The starting design is an 81-residue helical minibinder against a homing endonuclease LAGLIDADG domain-containing protein from Candidatus Wolfebacteria. Every structure and binding effect described here comes from computation, not measurement.

Target sequence: MGSHCGKKRKPLTKTQALKIHAKGRASTRYHFVLTREDIRTLVRMIQDGKGRFIEKQSNRVTRWSVEYCDITWNLVYDKIRHTLITCLPLKKE

Starting design: DLYEVAIAFLREALKRARSERDFERLVRAMSIFEEMYYLYEDLEERGASRSSLRRLVRRYYRRIRRVIGFDASKIFSEYLQ

Modelled complex:
Amino acid sequence: MGSHCGKKRKPLTKTQALKIHAKGRASTRYHFVLTREDIRTLVRMIQDGKGRFIEKQSNRVTRWSVEYCDITWNLVYDKIRHTLITCLPLKKE
Amino acid sequence: DLYEVAIAFLREALKRARSERDFERLVRAMSIFEEMYYLYEDLEERGASRSSLRRLVRRYYRRIRRVIGFDASKIFSEYLQ
């Protein structure tokens, strides 16, 4: 129950579900929900140079590829806000 | 594909972004785009018709357009015709 990677999670309370929809990215197709902690981990991976740099979108925004929980994520990172503008899983096939 | 649309839309939105409010709007627009992205791929895999998929994209595009404040229909055109 403690793993969030690639496993079906225990049902969320209404309050928890609203917080995830308001602040996180969800993928019900991949049976995975990015929590706020997942987002922090992804950001840390970018900041530590553990992602694969793809391109500079602007002086402030960069695009990265990161393997996380057996999904390849396309991440768009805002280095001023230290946040992710978007997280899109890449289709395997 | 919708991934390429997302990248093109981001590129255009970033050219236009001037204020922190613009970046906040972009984050919100991309949240709407992500919702469309997952639903579109799920419906496509289950054999939804092209007209149904275009109708989905049109509905979501209207929401994205309202949030972002500029016309990006050319970027989405493959899916709006």

The binder lays two helices across the target's strands and nearby loops. On helix 1, Tyr3 hydrogen-bonds to target Arg63 and Asn74, while Ile7, Leu10 and Leu14 cover the strands and Arg11 forms a salt bridge with target Glu55. On helix 2, Glu20 and Glu24 pair with target arginines. Phe23 rests against target Arg60, and Leu26, Val27, Met30, Glu34, Tyr37 and Tyr38 follow the target from Ile85 to Pro89.

Each round makes substitutions in the binder and compares the variant with the baseline, the best design so far.

What does p.Glu24Phe + p.Glu44Leu do in round 1?

Result: The pair is predicted to be strongly deleterious, and the starting design remains the baseline. Binder Glu24 forms a salt bridge with target Arg81, which phenylalanine cannot keep, while Glu44 only grazes target Lys91. The variant has no reliable modelled pose, so lost charge pairing is only a possible cause.

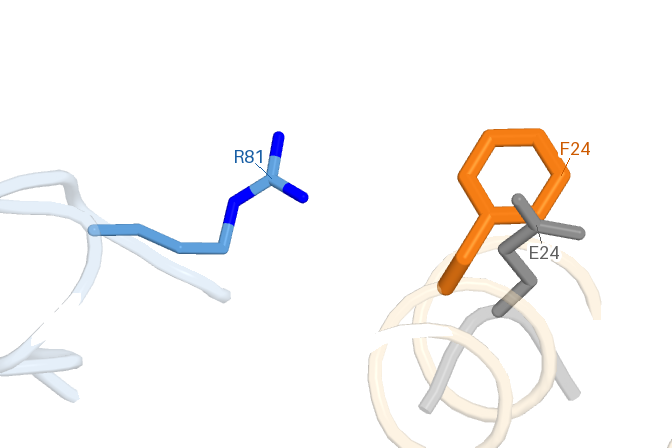
The p.Glu24Phe site near target Arg81, with the old side chain gray, the new one orange and target residues blue. In every panel, a dashed line is a polar contact in that particular model; only those that persist from model to model count as bonds in the text.

How does p.Arg11Asp + p.Phe23Trp + p.Glu34Asp fare in round 2?

Result: It is far inferior by the score and is dropped. Aspartate at binder position 11 would turn an attraction to target Glu55 into repulsion. Tryptophan adds bulk beside target Arg60, and the shorter Asp34 may fall short of hydrogen bonds to target Thr86 and the Cys87 backbone. With the binder's placement uncertain, these remain inferences.

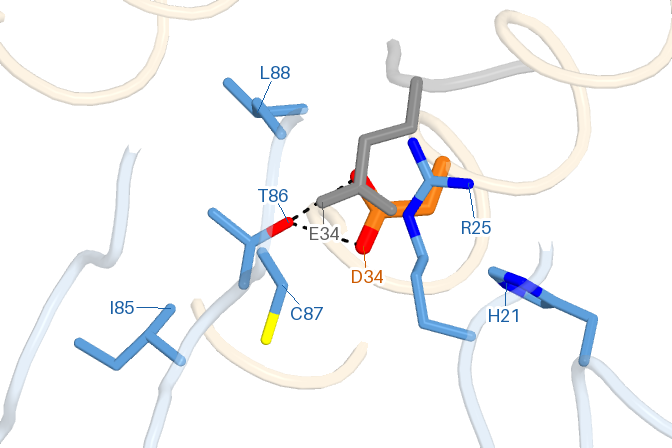
The p.Glu34Asp site with target Thr86, Cys87 and Leu88.

What comes of p.Arg11Tyr + p.Glu20His in round 3?

Result: The combination is predicted to be severely deleterious and is not kept. Binder Arg11 pairs with target Glu55, and binder Glu20 with target Arg60 and Arg81. Tyrosine and a mostly uncharged histidine would give up those salt bridges, which may be why no dependable pose emerges.

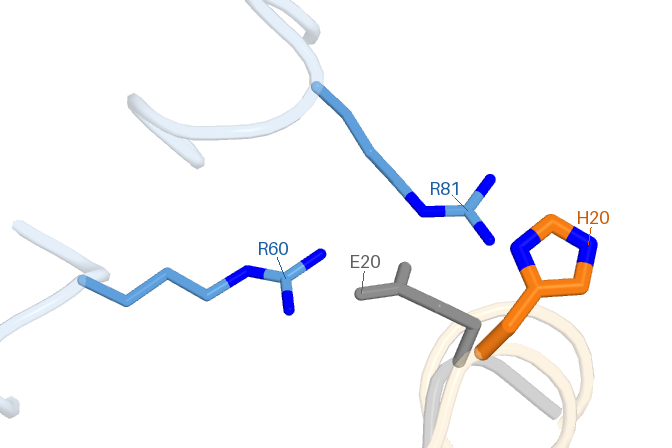
The p.Glu20His substitution laid onto the baseline pose, beside target Arg60 and Arg81.

And p.Ile7Leu + p.Leu14Gln + p.Val27Ile, in round 4?

Result: This variant is far inferior by the score, so the baseline stands. Binder Ile7 touches target Arg63, Leu14 meets target Gln57 and Val61, and Val27 lies against target Ile85. Glutamine puts a polar group by a valine, and the other two substitutions reshape nonpolar contacts. The modelled complex is too uncertain to show which matters.

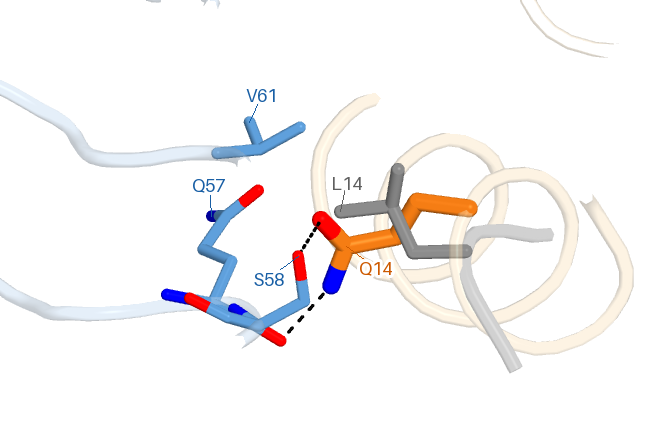
The p.Leu14Gln site with target Gln57, Ser58 and Val61.

What is the effect of p.Glu20Asp + p.Asp42Glu in round 5?

Result: It is predicted to be deleterious and is set aside. Binder Asp20 loses both salt bridges, to target Arg60 and Arg81, and has only a backbone hydrogen bond with Arg81. Position 42 trades a faint contact with target Arg29 for faint ones with Lys14 and Thr28. Aspartate keeps the charge but is one carbon shorter, suggesting that reach matters at position 20.

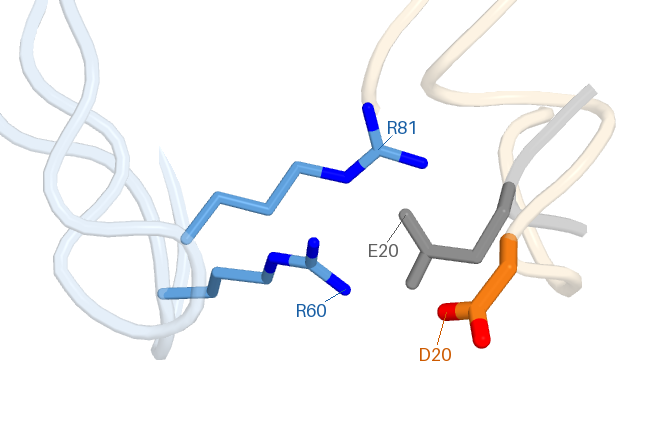
The p.Glu20Asp site with target Arg60 and Arg81.

Where does p.Arg11Ile + p.Glu20Arg + p.Tyr38Leu stand in round 6?

Result: By the score it is greatly inferior, and the baseline is unchanged. Binder Arg20 would face two target arginines with like charge, and Ile11 cannot pair with target Glu55. Leu38 removes the ring that lies against target Ala26, Tyr30 and Pro89. Any of these could contribute, and no trustworthy pose separates them.

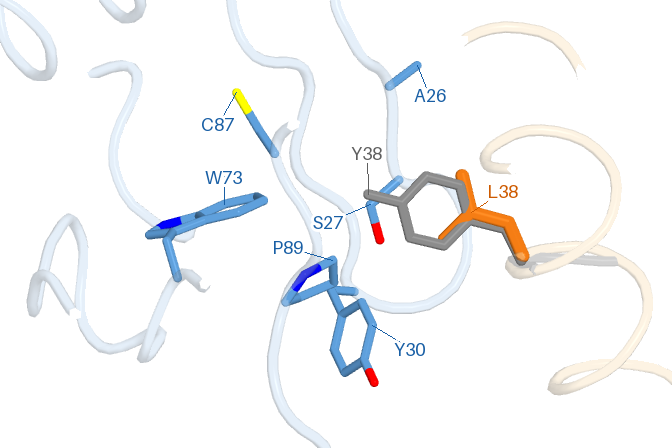
The p.Tyr38Leu substitution laid onto the baseline pose, near target Ala26, Tyr30 and Pro89.

What happens with p.Leu14Arg + p.Glu34Phe in round 7?

Result: A strongly deleterious effect is predicted, and the pair is discarded. Arginine brings a long, charged chain to where binder Leu14 meets target Gln57 and Val61. Phenylalanine cannot make Glu34's hydrogen bonds and may crowd target Thr86 and Leu88. The variant's own contacts cannot be read with confidence.

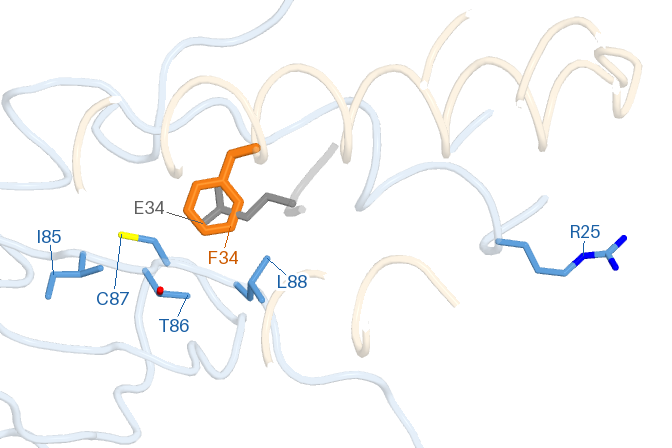
The p.Glu34Phe site with target Thr86, Cys87 and Leu88.

How does p.Glu34Ile + p.Tyr37Pro + p.Glu44Ile compare in round 8?

Result: It is far inferior by the score and goes no further. Binder Tyr37 lies against target Leu88 and Pro89 and hydrogen-bonds to the Pro89 backbone. Proline removes that side chain and tends to break helices, while Ile34 gives up further hydrogen bonds. Position 44 has little contact to lose. A distorted helix 2 is plausible, though the pose is unresolved.

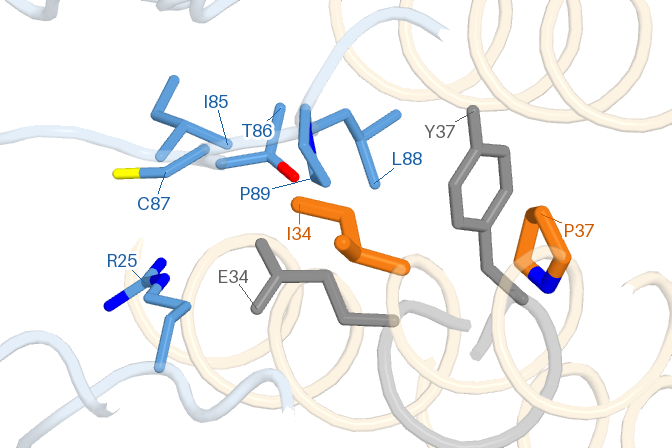
The p.Glu34Ile + p.Tyr37Pro substitutions laid onto the baseline pose, along target Ile85 to Pro89.

What does round 9 show for p.Glu20Ala + p.Met30Ala?

Result: The pair is predicted to be highly deleterious and is left behind. Alanine suits a helix, but it can neither pair with target Arg60 and Arg81 nor reach as far toward target Thr86 as binder Met30 does. Losing both contacts may explain why the binder finds no clear placement.

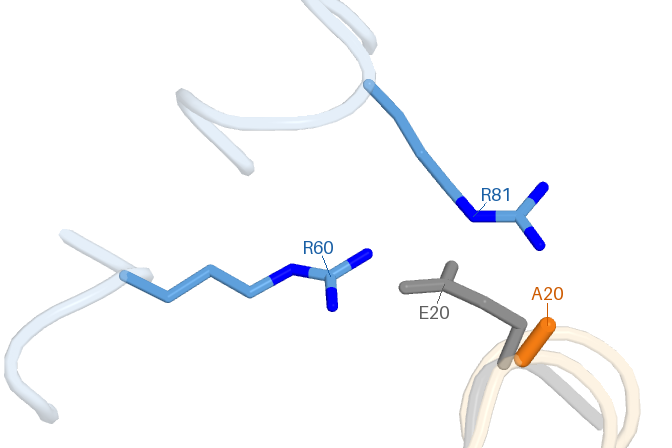
The p.Glu20Ala substitution laid onto the baseline pose, beside target Arg60 and Arg81.

What about p.Glu20Tyr + p.Glu41Asp in round 10?

Result: This too is far inferior by the score, with no convincing pose, so the baseline holds. Binder Glu41 only brushes target Tyr30 and Lys91, and aspartate preserves its charge. The likelier cost is at position 20, where tyrosine offers the target's arginines no negative charge, although that substitution is not tested alone.

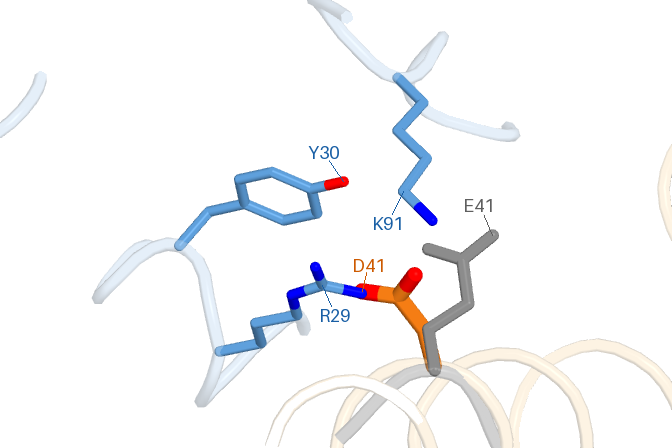
The p.Glu20Tyr partner p.Glu41Asp laid onto the baseline pose, near target Arg29, Tyr30 and Lys91.

How does round 11 turn out with p.Phe23Tyr + p.Met30Ile + p.Ile75Phe?

Result: The set is predicted to be strongly deleterious and is not carried forward. Binder Tyr23 adds a hydroxyl near target Arg60, and Ile30 puts a stiffer, branched chain by target Thr86. Ile75, on binder helix 4, has no lasting target contact, so phenylalanine there might disturb the fold instead. The pose is uncertain, and the contacts leave the cause open.

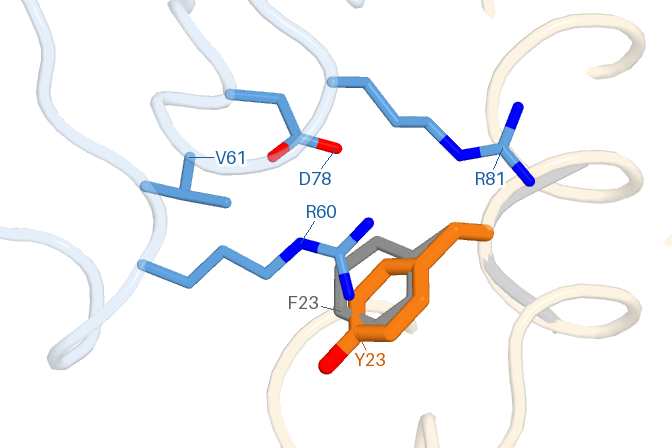
The p.Phe23Tyr substitution laid onto the baseline pose, near target Arg60, Val61, Asp78 and Arg81.

What follows from p.Tyr3Trp + p.Phe23Leu in round 12?

Result: The variant is much inferior by the score, leaving the baseline in place. Tryptophan lacks the hydroxyl that lets binder Tyr3 hydrogen-bond to target Arg63 and Asn74. Leucine takes away the flat ring beside target Arg60. Either could matter, but there is no reliable model to check against.

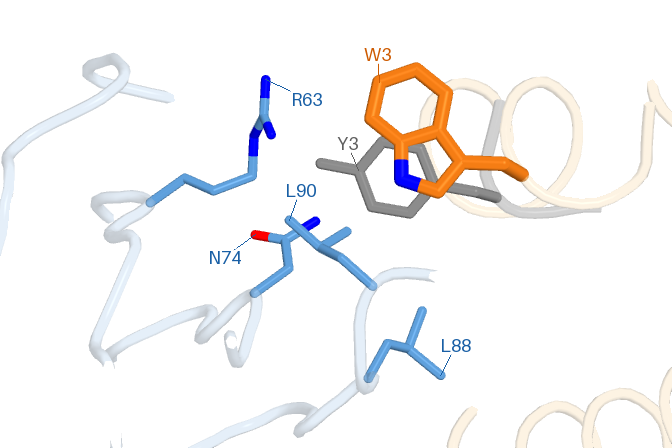
The p.Tyr3Trp substitution laid onto the baseline pose, near target Arg63, Asn74, Leu88 and Leu90.

What does p.Leu10Ser + p.Leu14Val do in round 13?

Result: It is predicted to be beneficial and becomes the baseline. Binder Ser10 exchanges leucine's contact with target Val76 for a hydrogen bond to target Gln57, while Val14 keeps touching target Gln57 and Val61. The pose shifts, bringing binder Tyr3 and Ala6 against target Pro89, and Tyr3 against Lys91. Tyr3 loses its hydrogen bond to target Arg63 and its close packing with Asn74, and Glu34 loses its bond to target Thr86. Smaller side chains may let helix 1 settle differently, but neither substitution can be credited alone.

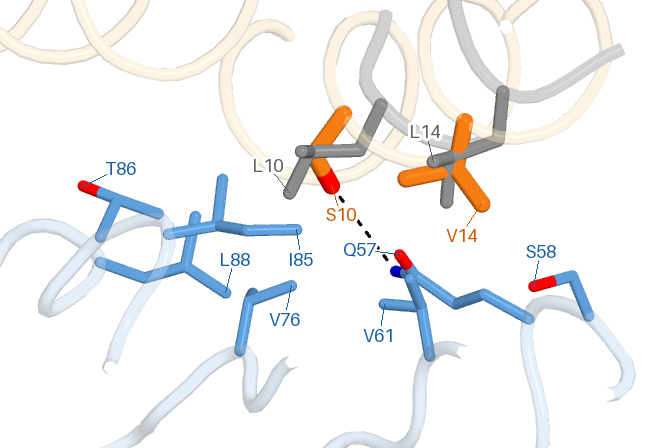
The p.Leu10Ser + p.Leu14Val sites with target Gln57, Val61, Val76 and Leu88.

How does p.Ser31Gly + p.Phe33Trp fare in round 14?

Result: It is inferior by the score, so the round 13 baseline stays. Binder position 31 has no persistent target contact before or after, and Trp33 loses phenylalanine's light touch on target Pro89. The binder moves, and its Tyr38 no longer hydrogen-bonds to the target Leu90 backbone. Glycine may loosen helix 2, or the larger ring may displace it.

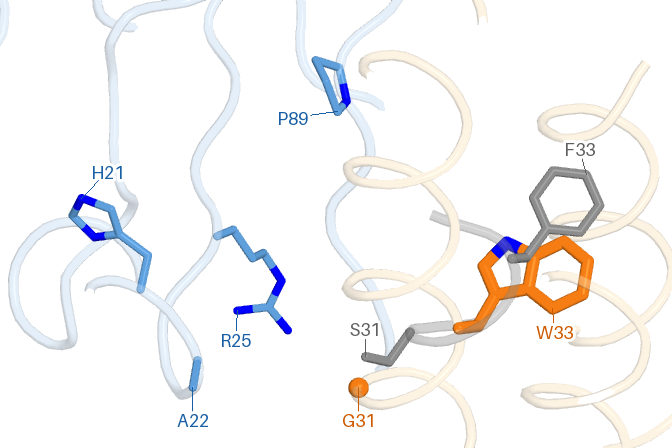
The p.Ser31Gly + p.Phe33Trp sites with target His21, Ala22, Arg25 and Pro89.

Where does p.Ser10His + p.Tyr38Phe stand in round 15?

Result: The pair is predicted to be strongly deleterious and is dropped. Binder His10 keeps the hydrogen bond to target Gln57 and adds contacts with Val76 and Leu88. Phe38, lacking a hydroxyl, loses the bond to the target Leu90 backbone and leaves Pro89 for target Lys14, Ala17, Leu18, Thr28 and His31. In the shifted pose, binder Tyr3 also loses its bond to target Asn74. The new packing apparently does not make up for the lost hydrogen bonds.

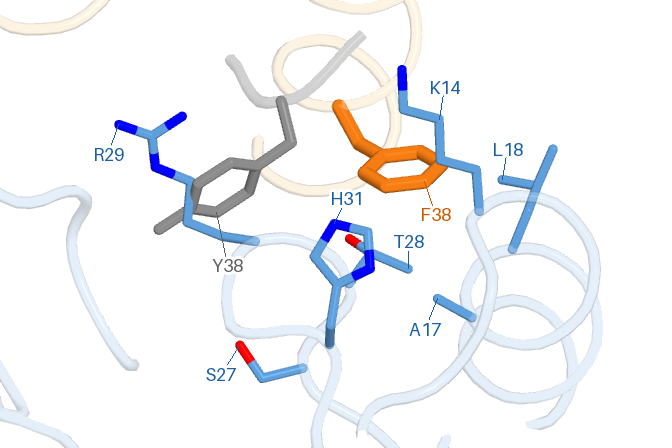
The p.Tyr38Phe site with target Lys14, Ala17, Leu18, Thr28 and His31.

What comes of p.Arg11Glu + p.Glu35Gln + p.Tyr38Val in round 16?

Result: It is far inferior by the score, and the baseline is retained. Binder Glu11 still touches target Gln57 but loses the salt bridge to Glu55. Val38 makes no sustained target contact, and position 35 has none in either form. The binder shifts, and its Tyr3 and Ala6 leave target Pro89. Removing the like-charge clash between binder Arg11 and target Arg63 seems not to offset these losses.

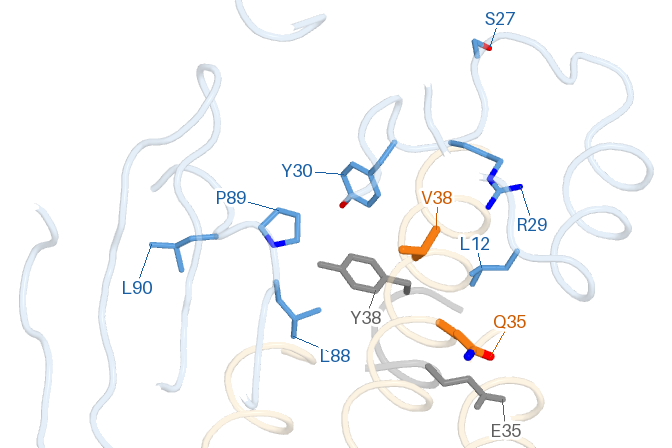
The p.Glu35Gln + p.Tyr38Val sites with target Arg29, Tyr30, Pro89 and Leu90.

What is the effect of p.Leu26Phe + p.Ser31Asp + p.Glu34Ser in round 17?

Result: The set is predicted to be beneficial and becomes the baseline. Binder Phe26 covers target Thr86 as well as Ile85. Asp31 stays clear of the target, and Ser34 grazes target Cys87 and Pro89, replacing a glutamate that has no stable contact in the round 13 pose. As the binder shifts, its Ser10 and Met30 meet target Leu88, and Phe23 meets target Val61. Binder Tyr3 leaves target Pro89, and Glu24 loses its salt bridge to target Arg81. Broader nonpolar contact may explain the gain, though no substitution is isolated.

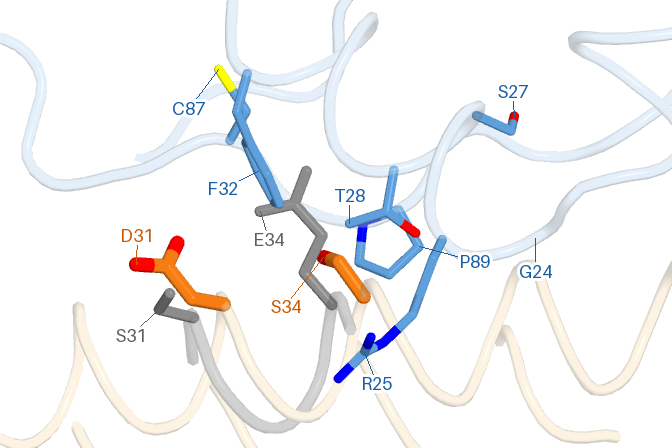
The p.Ser31Asp + p.Glu34Ser sites with target Arg25, Cys87 and Pro89.

The best design overall carries p.Leu10Ser + p.Leu14Val + p.Leu26Phe + p.Ser31Asp + p.Glu34Ser. It is superior to the start by the score, and its interface is predicted with confidence.

Final design: DLYEVAIAFSREAVKRARSERDFERFVRAMDIFSEMYYLYEDLEERGASRSSLRRLVRRYYRRIRRVIGFDASKIFSEYLQ

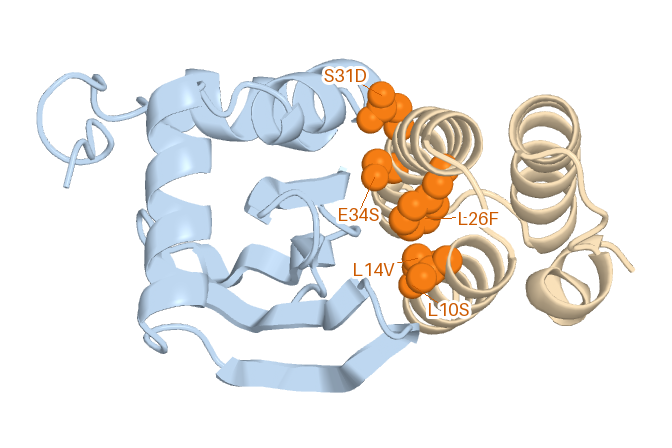
The whole final complex, with the target pale blue, the binder pale orange and side chains that differ from the start as orange spheres.

What does this target want from a binder?

The predictions favor nonpolar cover over target Ile85 to Pro89, supplied by binder Phe23, Phe26, Val27, Met30 and Phe33. They also favor a long acidic side chain at binder position 20 for target Arg60 and Arg81, and Arg11 opposite target Glu55. Tyrosines suit binder positions 3, 37 and 38, the first hydrogen-bonding to target Asn74 and the others to the Leu90 backbone. Near target Gln57 and Val61, a small polar residue at binder position 10 works alongside a compact nonpolar one at 14. Binder Glu24's salt bridge and Glu34's hydrogen bonds appear dispensable in the final pose.

The predictions disfavor shortening, neutralizing or reversing binder Glu20, replacing Arg11, Phe23 or Tyr38, placing long polar chains at position 14, and putting proline or glycine within helix 2. Because every round combines substitutions, these preferences are inferred rather than established one position at a time.